# Nanobody substitutions against Protein C10

Target, Protein C10 from Lygus hesperus: MMSDPSIFTPETARAALNAILEALEQEDNAVKINEAKVGAGNDMLKVMQYVFPLIVQVEMDVIKKFGFTDTREGIIQFTQLIVSLEKEDDIVADLHSQVRGYYLPPVTISNDMGL

Starting nanobody binder, numbered sequentially along the chain: DVQLVESGGGVVQPGGSLRLSCVASGYTSGVRSMGWYRQAPGKEREKVAHIYHAGQTEYADSAKGRFTISRDESKNTVYLQMNSLRPEDTAAYYCRAINSKEGKGYWGQGTLVTVSS

Modelled complex:
């Protein structure tokens, strides 16, 4: 099963993306990522320099459990499969959007709650 | 299981405003994404707006600049503020929540919005 990425189904994609989200939320990772995000603010160069590597490492650690190599090429292959699957599965699309959101600075939309 | 209850729909004149609410209840610990879809008669359900756990938002092109999604985490509630409403916004509006732990999506029952003079 895990040795054949050609069996990468929407259900497997949902599980893999959730595993990435859970790993990002583990205390050690969450503290490091939050500190890097606070330090970078809205400066995209700092986000790319200090935040991206932390998130990429988490993704690499998780996707190897799903049969991808723990390398840049493995991340690219994984991402290409996810992008193709999100066209047919809105839950995969939503979960992938959540992972991508970790790469962006926090955007707080404090709407006027009408009062 | 997650249950979603929408409210705030109604009849409004063109140019008017409405605020929709969606309250999530039940097993919500894995819910990291909530948003709004709509379905006009005879059309497919379409995404309107979503808000994610990290605070990022996404809007359909038809909603940008007129609609704003927001969240009150203390009440497990998301809101859709709809301004400058047009007759083509007439639809049933559905709340959507994604529970990432389950890999499942949930729908509310919907709330009707009618924009007419």
């Amino acid at each position: 099963m895990m040795s054949d990425p050609s069996i990468f189904t929407p259900e497997t994609a949902r599980a893999a993306l959730n595993a990435i989200l859970e790993a990002l939320e583990q205390e050690d990772n969450a503290v490091k990522i939050n500190e890097a995000k606070v330090g970078a603010g809205n400066d995209m160069l700092k986000v790319m320099q200090y935040v991206f590597p932390l998130i990429v490492q988490v993704e690499m650690d998780v996707i190897k459990k799903f049969g991808f190599t723990d390398t840049r090429e493995g991340i690219i292959q994984f991402t290409q499969l996810i992008v193709s699957l999100e066209k047919e599965d809105d839950i995969v699309a939503d979960l992938h959007s959540q992972v991508r959101g970790y790469y962006l600075p926090p955007v707080t939309i404090s709407n006027d709650m009408g009062l | 299981d997650v249950q979603l209850v929408e409210s705030g729909g109604g009849v409004v004149q063109p140019g008017g405003s409405l605020r929709l609410s969606c309250v999530a209840s039940g097993y919500t610990s894995g819910v990291r994404s909530m948003g709004w879809y709509r379905q006009a008669p005879g059309k497919e359900r379409e995404k309107v707006a979503h808000i994610y756990h990290a605070g990022q938002t996404e809007y359909a092109d038809s909603a940008k600049g007129r609609f704003t999604i927001s969240r009150d985490e203390s009440k497990n509630t998301v809101y859709l503020q709809m301004n400058s409403l047009r007759p083509e916004d007439t639809a049933a509006y559905y709340c959507r929540a994604i529970n990432s732990k389950e890999g499942k999506g949930y729908w509310g029952q919907g709330t009707l919005v009618t924009v007419s003079s």

All structures and binding effects described here were computed, not measured.

1. Relative to the starting design, Q56N/K104R was predicted to favor complex formation. Binder N56 in CDR2 lay against target G101, as the longer glutamine had, while binder position 104 in CDR3 still only grazed target I91. The gains came elsewhere as the pose shifted: binder S33 met target Q98, and binder H53 hydrogen-bonded to target E25. Neither substitution could be credited alone. This mutant became the parent, the best design so far.

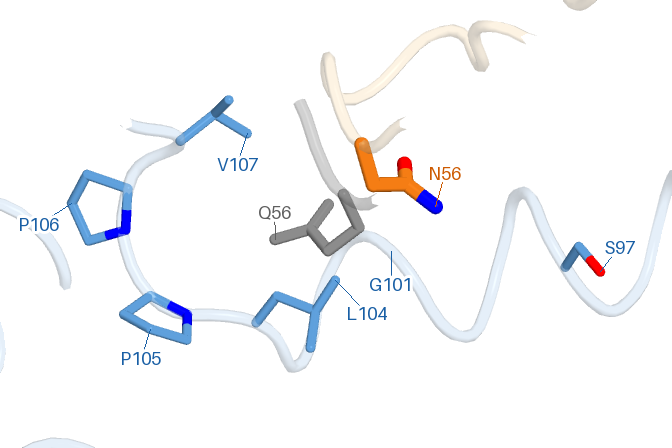
Q56N near target S97, G101 and L104, with the old side chain gray, the new one orange and target residues blue. The close-ups each come from a single predicted structure, whose polar contacts are dashed; a bond that most other predictions lack is treated as absent in the text.

2. The binder with N56F was expected to bind far less avidly than the parent. Asparagine had rested on target G101, but with phenylalanine the complex could not be reliably modelled. A large ring in place of a small amide may have been hard to accommodate in this parent's arrangement, and N56 was kept.

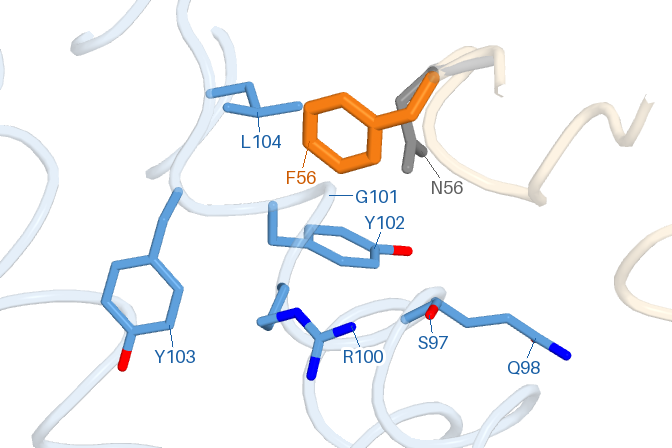
N56F, laid onto the parent's pose, near target G101, Y102 and L104.

3. The complex bearing S29F/Y52N/H53R/G105A was predicted to be about as tight as the parent's. In CDR2, N52 retained target Q98 but gave up the tyrosine's contacts with target D94 and S97, while R53 turned a hydrogen bond to target E25 into a salt bridge. Binder A105 settled against target I91, and binder F29 made no lasting contact. The shifted pose also paired binder K101 with target E22 but broke binder R32's hydrogen bond to target N18. Gains and losses apparently balanced, and the parent stayed.

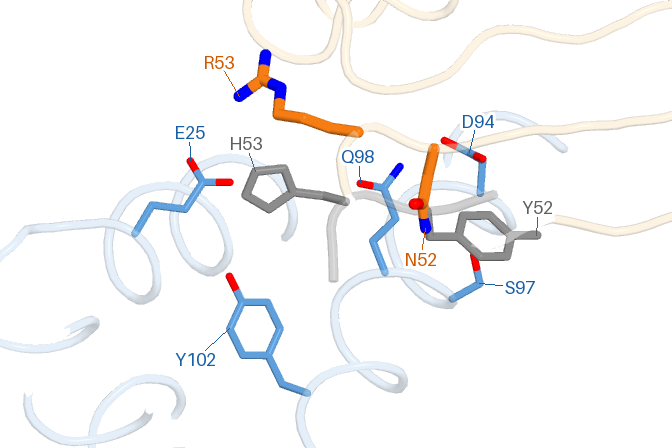
Y52N/H53R near target E25, D94, S97 and Q98.

4. A54L appeared to favor complex formation in the prediction. Alanine at this CDR2 position had touched target Y102, and leucine covered target G101 as well. Glycine has no side chain, so it leaves a surface on a helix that a nonpolar group can lie against. That coverage probably outweighed the contacts that binder S33, H53 and N56 lost as the pose moved. This mutant became the parent.

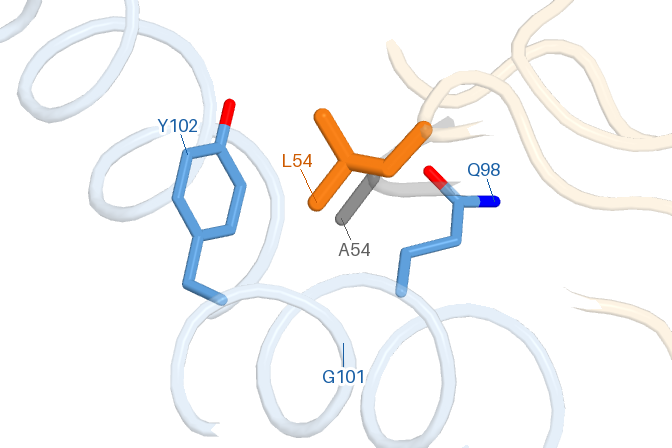
A54L near target Q98, G101 and Y102.

5. The E58N binder was expected to bind about as avidly as the parent. The CDR2 glutamate had only brushed target S97, and asparagine found no consistent partner, although binder S33 regained target Q98. Position 58 seemed to contribute little, and the substitution was not kept.

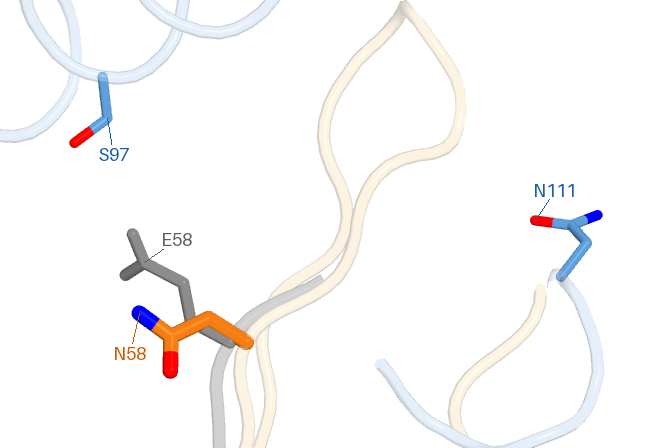
E58N near target S97 and N111.

6. With S33R, the modelled complex was likely far looser than the parent's. This CDR1 serine had hydrogen-bonded to target D94, whereas the mutant could not be placed with confidence. Arginine complements aspartate in charge, but a site within reach of a short hydroxyl probably had no room for it. S33 stayed.

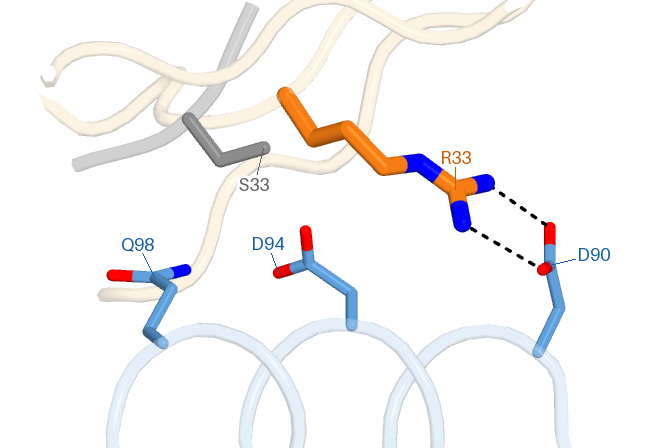
S33R near target D90, D94 and Q98.

7. L54I was predicted to disfavor complex formation strongly. Isoleucine still touched target G101 and Y102, but the pose shifted. Binder R32 lost target N18 and L21, and binder S100 traded its hydrogen bond to target N18 for one to target Q98. Isoleucine branches closer to the backbone than leucine, which may have changed how the whole binder sat. Leucine was retained.

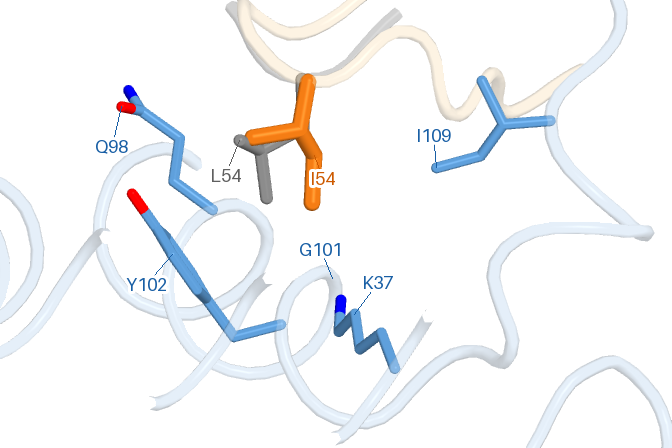
L54I near target Q98, G101 and Y102.

8. The binder with Y52N/H53R/N99D/G105A was expected to bind far less avidly, and no dependable pose emerged. In the parent, Y52 had lain against target S97 and Q98, while the other altered residues had faint or no steady contact. Apart from N99D, these substitutions had been tolerated in mutant 3, alongside S29F and before A54L. The new CDR3 charge or the different background could have been responsible, and the parent stayed.

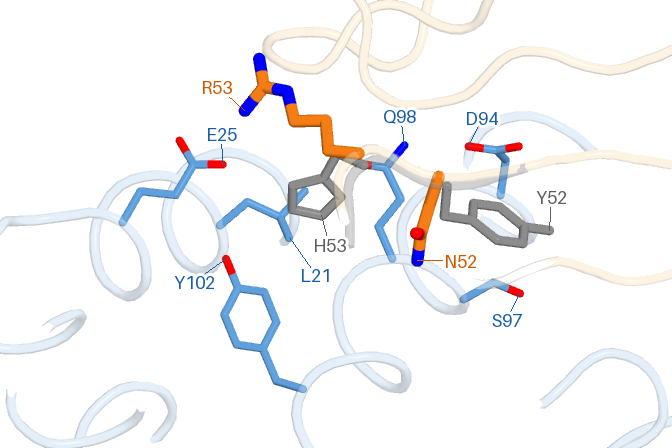
Y52N/H53R, laid onto the parent's pose, near target E25, S97 and Q98.

9. The complex bearing N56F/I98L was predicted to be much looser than the parent's. Binder N56 had by now come to rest on target L104, in a loop, and binder I98 in CDR3 lay against target I91 and D94. The mutant's placement was too uncertain to read new contacts. Since N56F had also fared poorly alone on an earlier parent, this said little about I98L, and the pair was set aside.

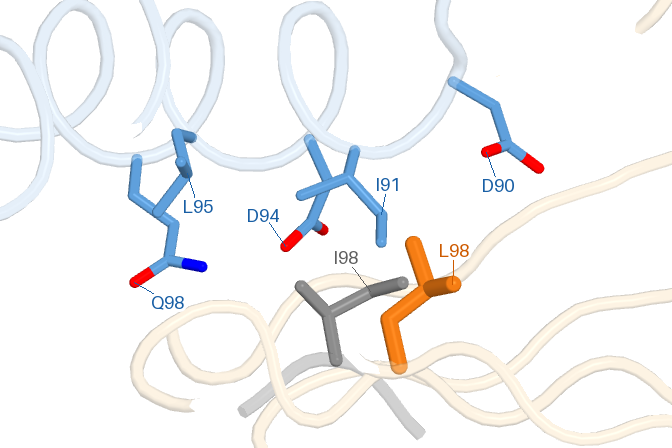
I98L near target D90, I91 and D94.

10. R96K/G103D seemed strongly to disfavor the modelled complex. In CDR3, K96 preserved the salt bridge to target D90, and D103 replaced glycine's backbone hydrogen bond to target R14 with a salt bridge. However, the binder shifted, its R32 leaving target N18 and L21 and its I98 leaving target I91. An attractive new charge pair apparently did not make up for the disturbance, and the parent stayed.

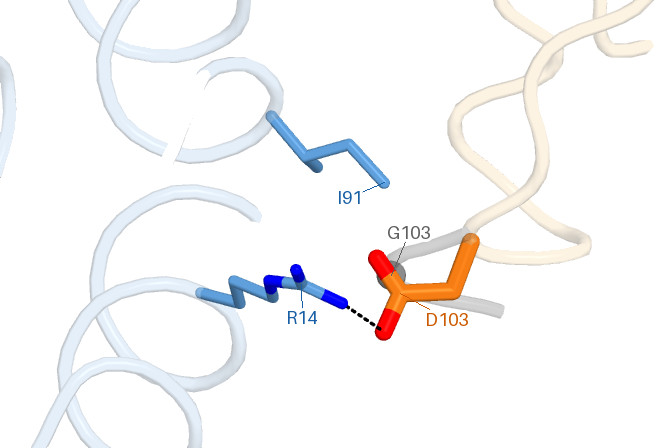
G103D near target R14 and I91.

11. The Y52G/E58T/Y59H/S100T binder was expected to bind much less avidly. Binder G52 only skimmed target Q98, where the tyrosine had covered both S97 and Q98, and binder T58 and H59 had no steady partners. Binder T100 kept the hydrogen bond to target N18 and reached target L95. In the shifted pose, binder H53 gained hydrogen bonds but binder L54 left target G101. Lost CDR2 packing was a plausible cause, though no substitution was isolated, and none was kept.

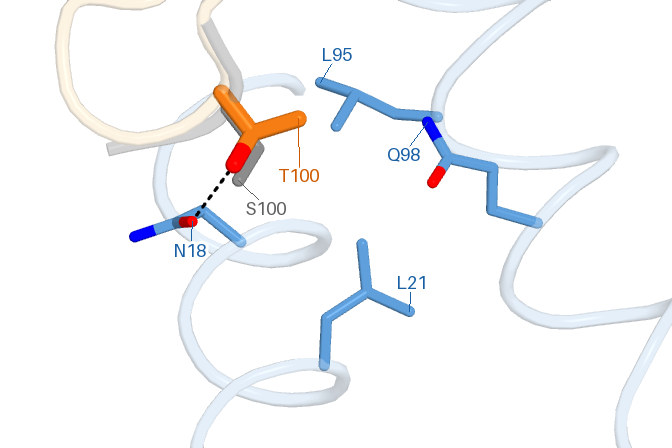
S100T near target N18, L21, L95 and Q98.

12. With L54W, the predicted complex was far looser. Leucine had covered target G101 and Y102, but tryptophan yielded no trustworthy model, perhaps because its rigid double ring was too large. Together with the alanine and isoleucine results, this suggested that the site selected for shape as well as nonpolar surface. L54 stayed.

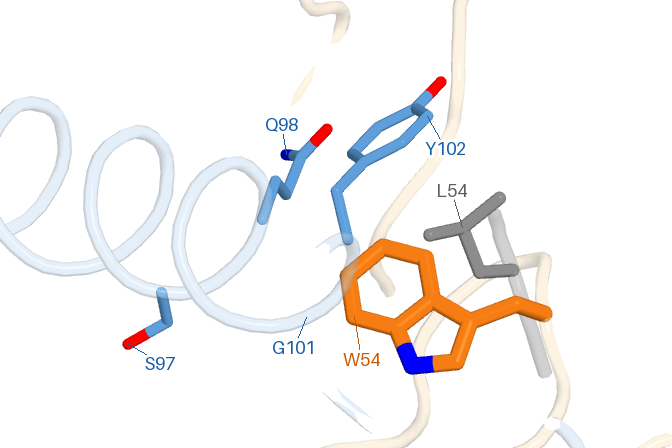
L54W near target Q98, G101 and Y102.

13. H50I/H53Y/S100I/G103D was predicted to disfavor complex formation strongly, and the binder's position was left uncertain. In the parent, binder H50 had hydrogen-bonded to target D94, binder S100 to target N18, and the backbone of binder G103 to target R14. H53 had made only glancing contacts. Isoleucine side chains cannot hydrogen-bond, which may explain part of the loss, but the effects could not be separated. The parent stayed.

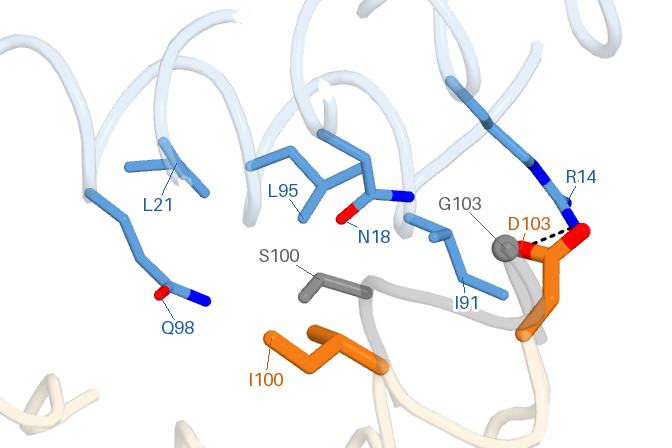
S100I/G103D near target R14, N18 and L95.

14. The S33Q binder was expected to bind far less avidly and had no reliable pose. Glutamine could in principle have replaced serine's hydrogen bond to target D94. With a neutral side chain faring as poorly as arginine, length seemed a likelier problem than charge, and serine was kept.

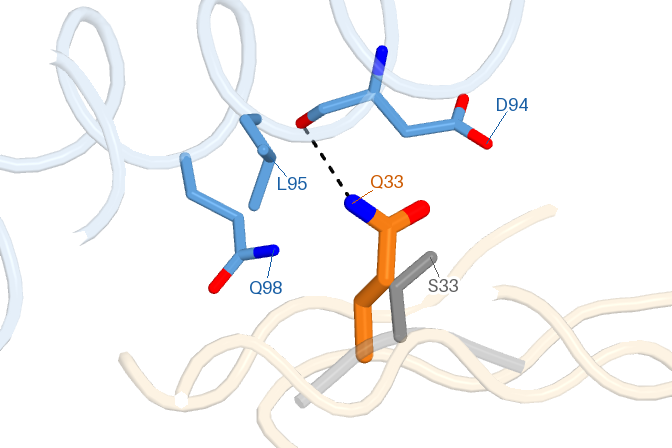
S33Q near target D94, L95 and Q98.

15. The complex bearing R96K alone was predicted to be much looser. Lysine still formed the salt bridge to target D90, and binder E58 gained a hydrogen bond to target S97, but binder I98 lost target I91 and binder S100 lost its bond to target N18. Arginine's broad, flat guanidinium may have held CDR3 in a way lysine could not. This substitution could thus have sufficed for the loss in mutant 10, and R96 stayed.

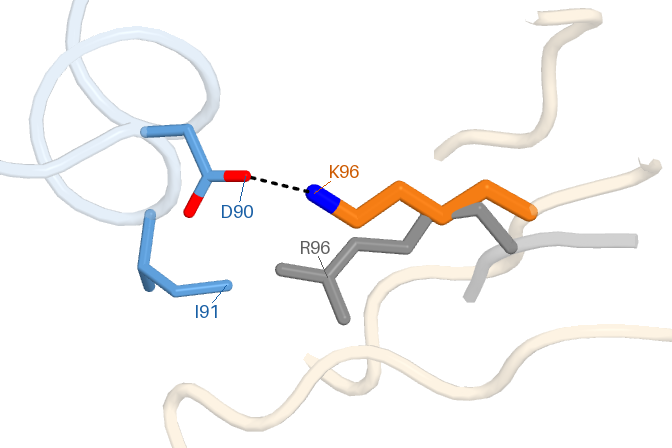
R96K near target D90 and I91.

16. H53E/N56F/I98L/K101R was predicted to favor complex formation. Binder K101 had offered a backbone hydrogen bond to target N18. R101 also bonded to N18, while lying along target L21 and L95 and forming a salt bridge with target E25, a site suited to a long nonpolar stem with a charged tip. As the pose shifted, binder R32 left N18, L21 and E25 for target Q98, and framework Y37 hydrogen-bonded to target D90. Binder L98 lay against target D90 and D94, binder F56 rested on target L104, and binder E53 only grazed target Q98. Since N56F/I98L had fared poorly on the same parent, H53E, K101R or both made the difference, with the contacts pointing toward R101. This mutant became the parent.

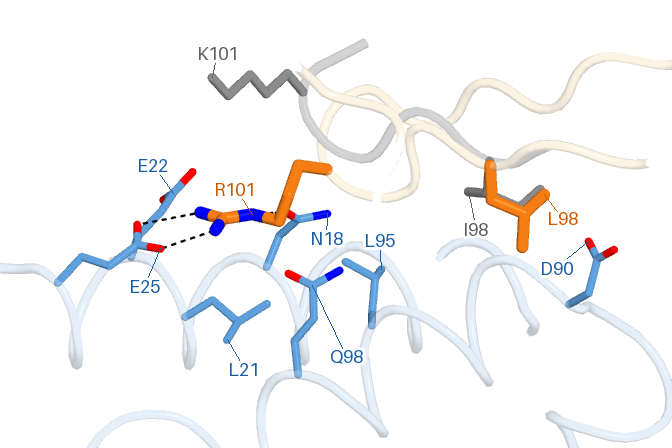
K101R/I98L, with the old binder laid onto the new pose, near target N18, L21, E25, D90 and L95.

17. The binder with E53D/L98F was expected to bind far less avidly, and its complex could not be confidently modelled. Binder E53 had been peripheral, whereas binder L98 sat against target D90 and D94. Crowding by the phenyl ring was therefore the more plausible cause, though it was not tested alone. Neither substitution was kept.

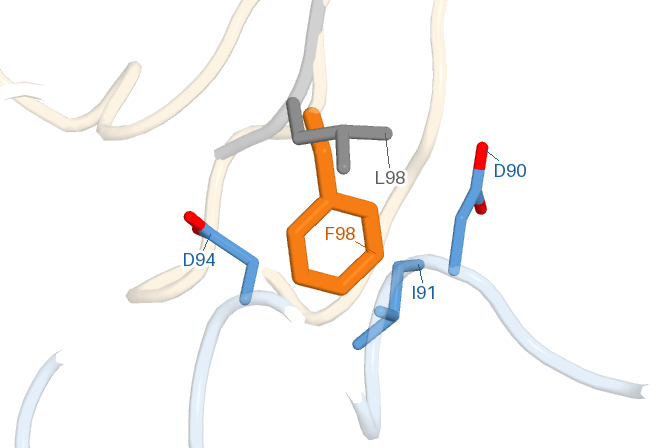
L98F, laid onto the parent's pose, near target D90, I91 and D94.

18. With Y52R, the modelled complex was likely no different in strength. Tyrosine had lain against target D94 and S97. Arginine retained S97, reached target A93 and formed a salt bridge with D94, while binder R32 lost its hydrogen bond to target Q98. The exchange appeared even, and Y52 stayed.

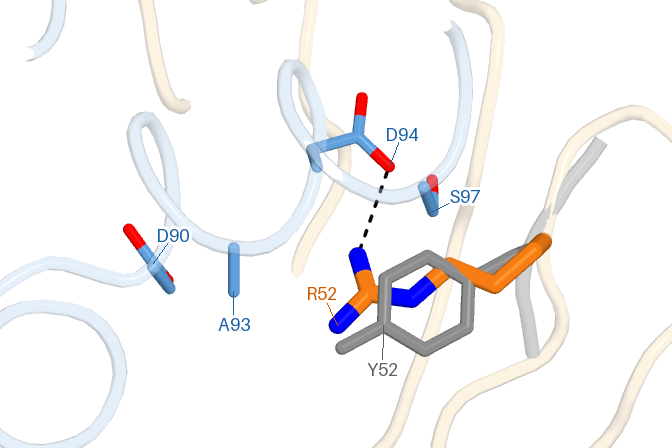
Y52R near target A93, D94 and S97.

19. S100L was predicted to disfavor complex formation strongly. In this parent, the CDR3 serine nestled among target I91, D94 and L95 and hydrogen-bonded to target D94 and Q98. Leucine gave no dependable pose, probably because it added bulk to a close fit while removing the hydroxyl. Serine was kept.

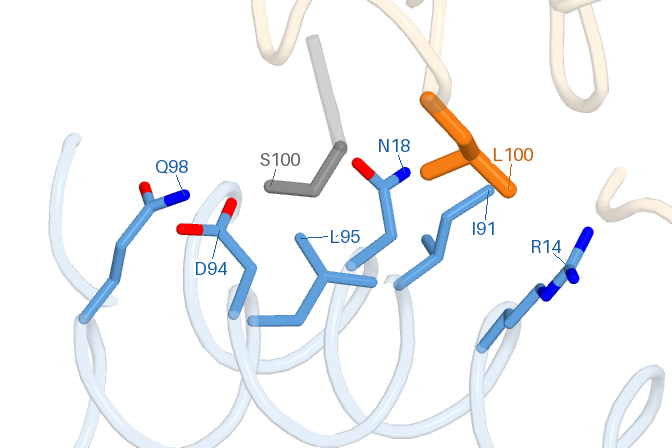
S100L near target I91, D94, L95 and Q98.

The best design overall was mutant 16, which differed from the start by H53E/A54L/Q56F/I98L/K101R/K104R. It had a confidently modelled interface and was predicted to bind far better than the starting nanobody.

Final sequence: DVQLVESGGGVVQPGGSLRLSCVASGYTSGVRSMGWYRQAPGKEREKVAHIYELGFTEYADSAKGRFTISRDESKNTVYLQMNSLRPEDTAAYYCRALNSREGRGYWGQGTLVTVSS

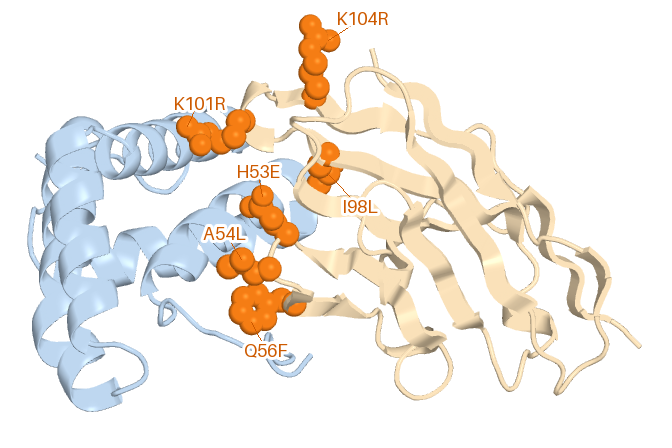
The whole final complex, with the target pale blue, the binder pale orange and side chains that differ from the start as orange spheres.

The predictions favored a binder built around the target helix carrying D90, D94 and Q98. Target D90 was best served by arginine at binder position 96, joined by framework Y37. Target D94 suited small hydroxyl side chains at binder positions 33 and 100, with binder L98 alongside and tyrosine or arginine at position 52. Binder R32 hydrogen-bonded to target Q98, and binder R101 spanned target N18, L21, E25 and L95. Leucine was the preferred cover for target G101 at binder position 54, while binder F56 on target L104 was favorable only in combination with other substitutions.

The predictions argued against long side chains at binder position 33, leucine at 100, isoleucine or tryptophan at 54, lysine at 96 and, less certainly, phenylalanine at 98. Added salt bridges were no guarantee of improvement. They favored side chains whose size and shape fitted the site while leaving the rest of the binder well seated.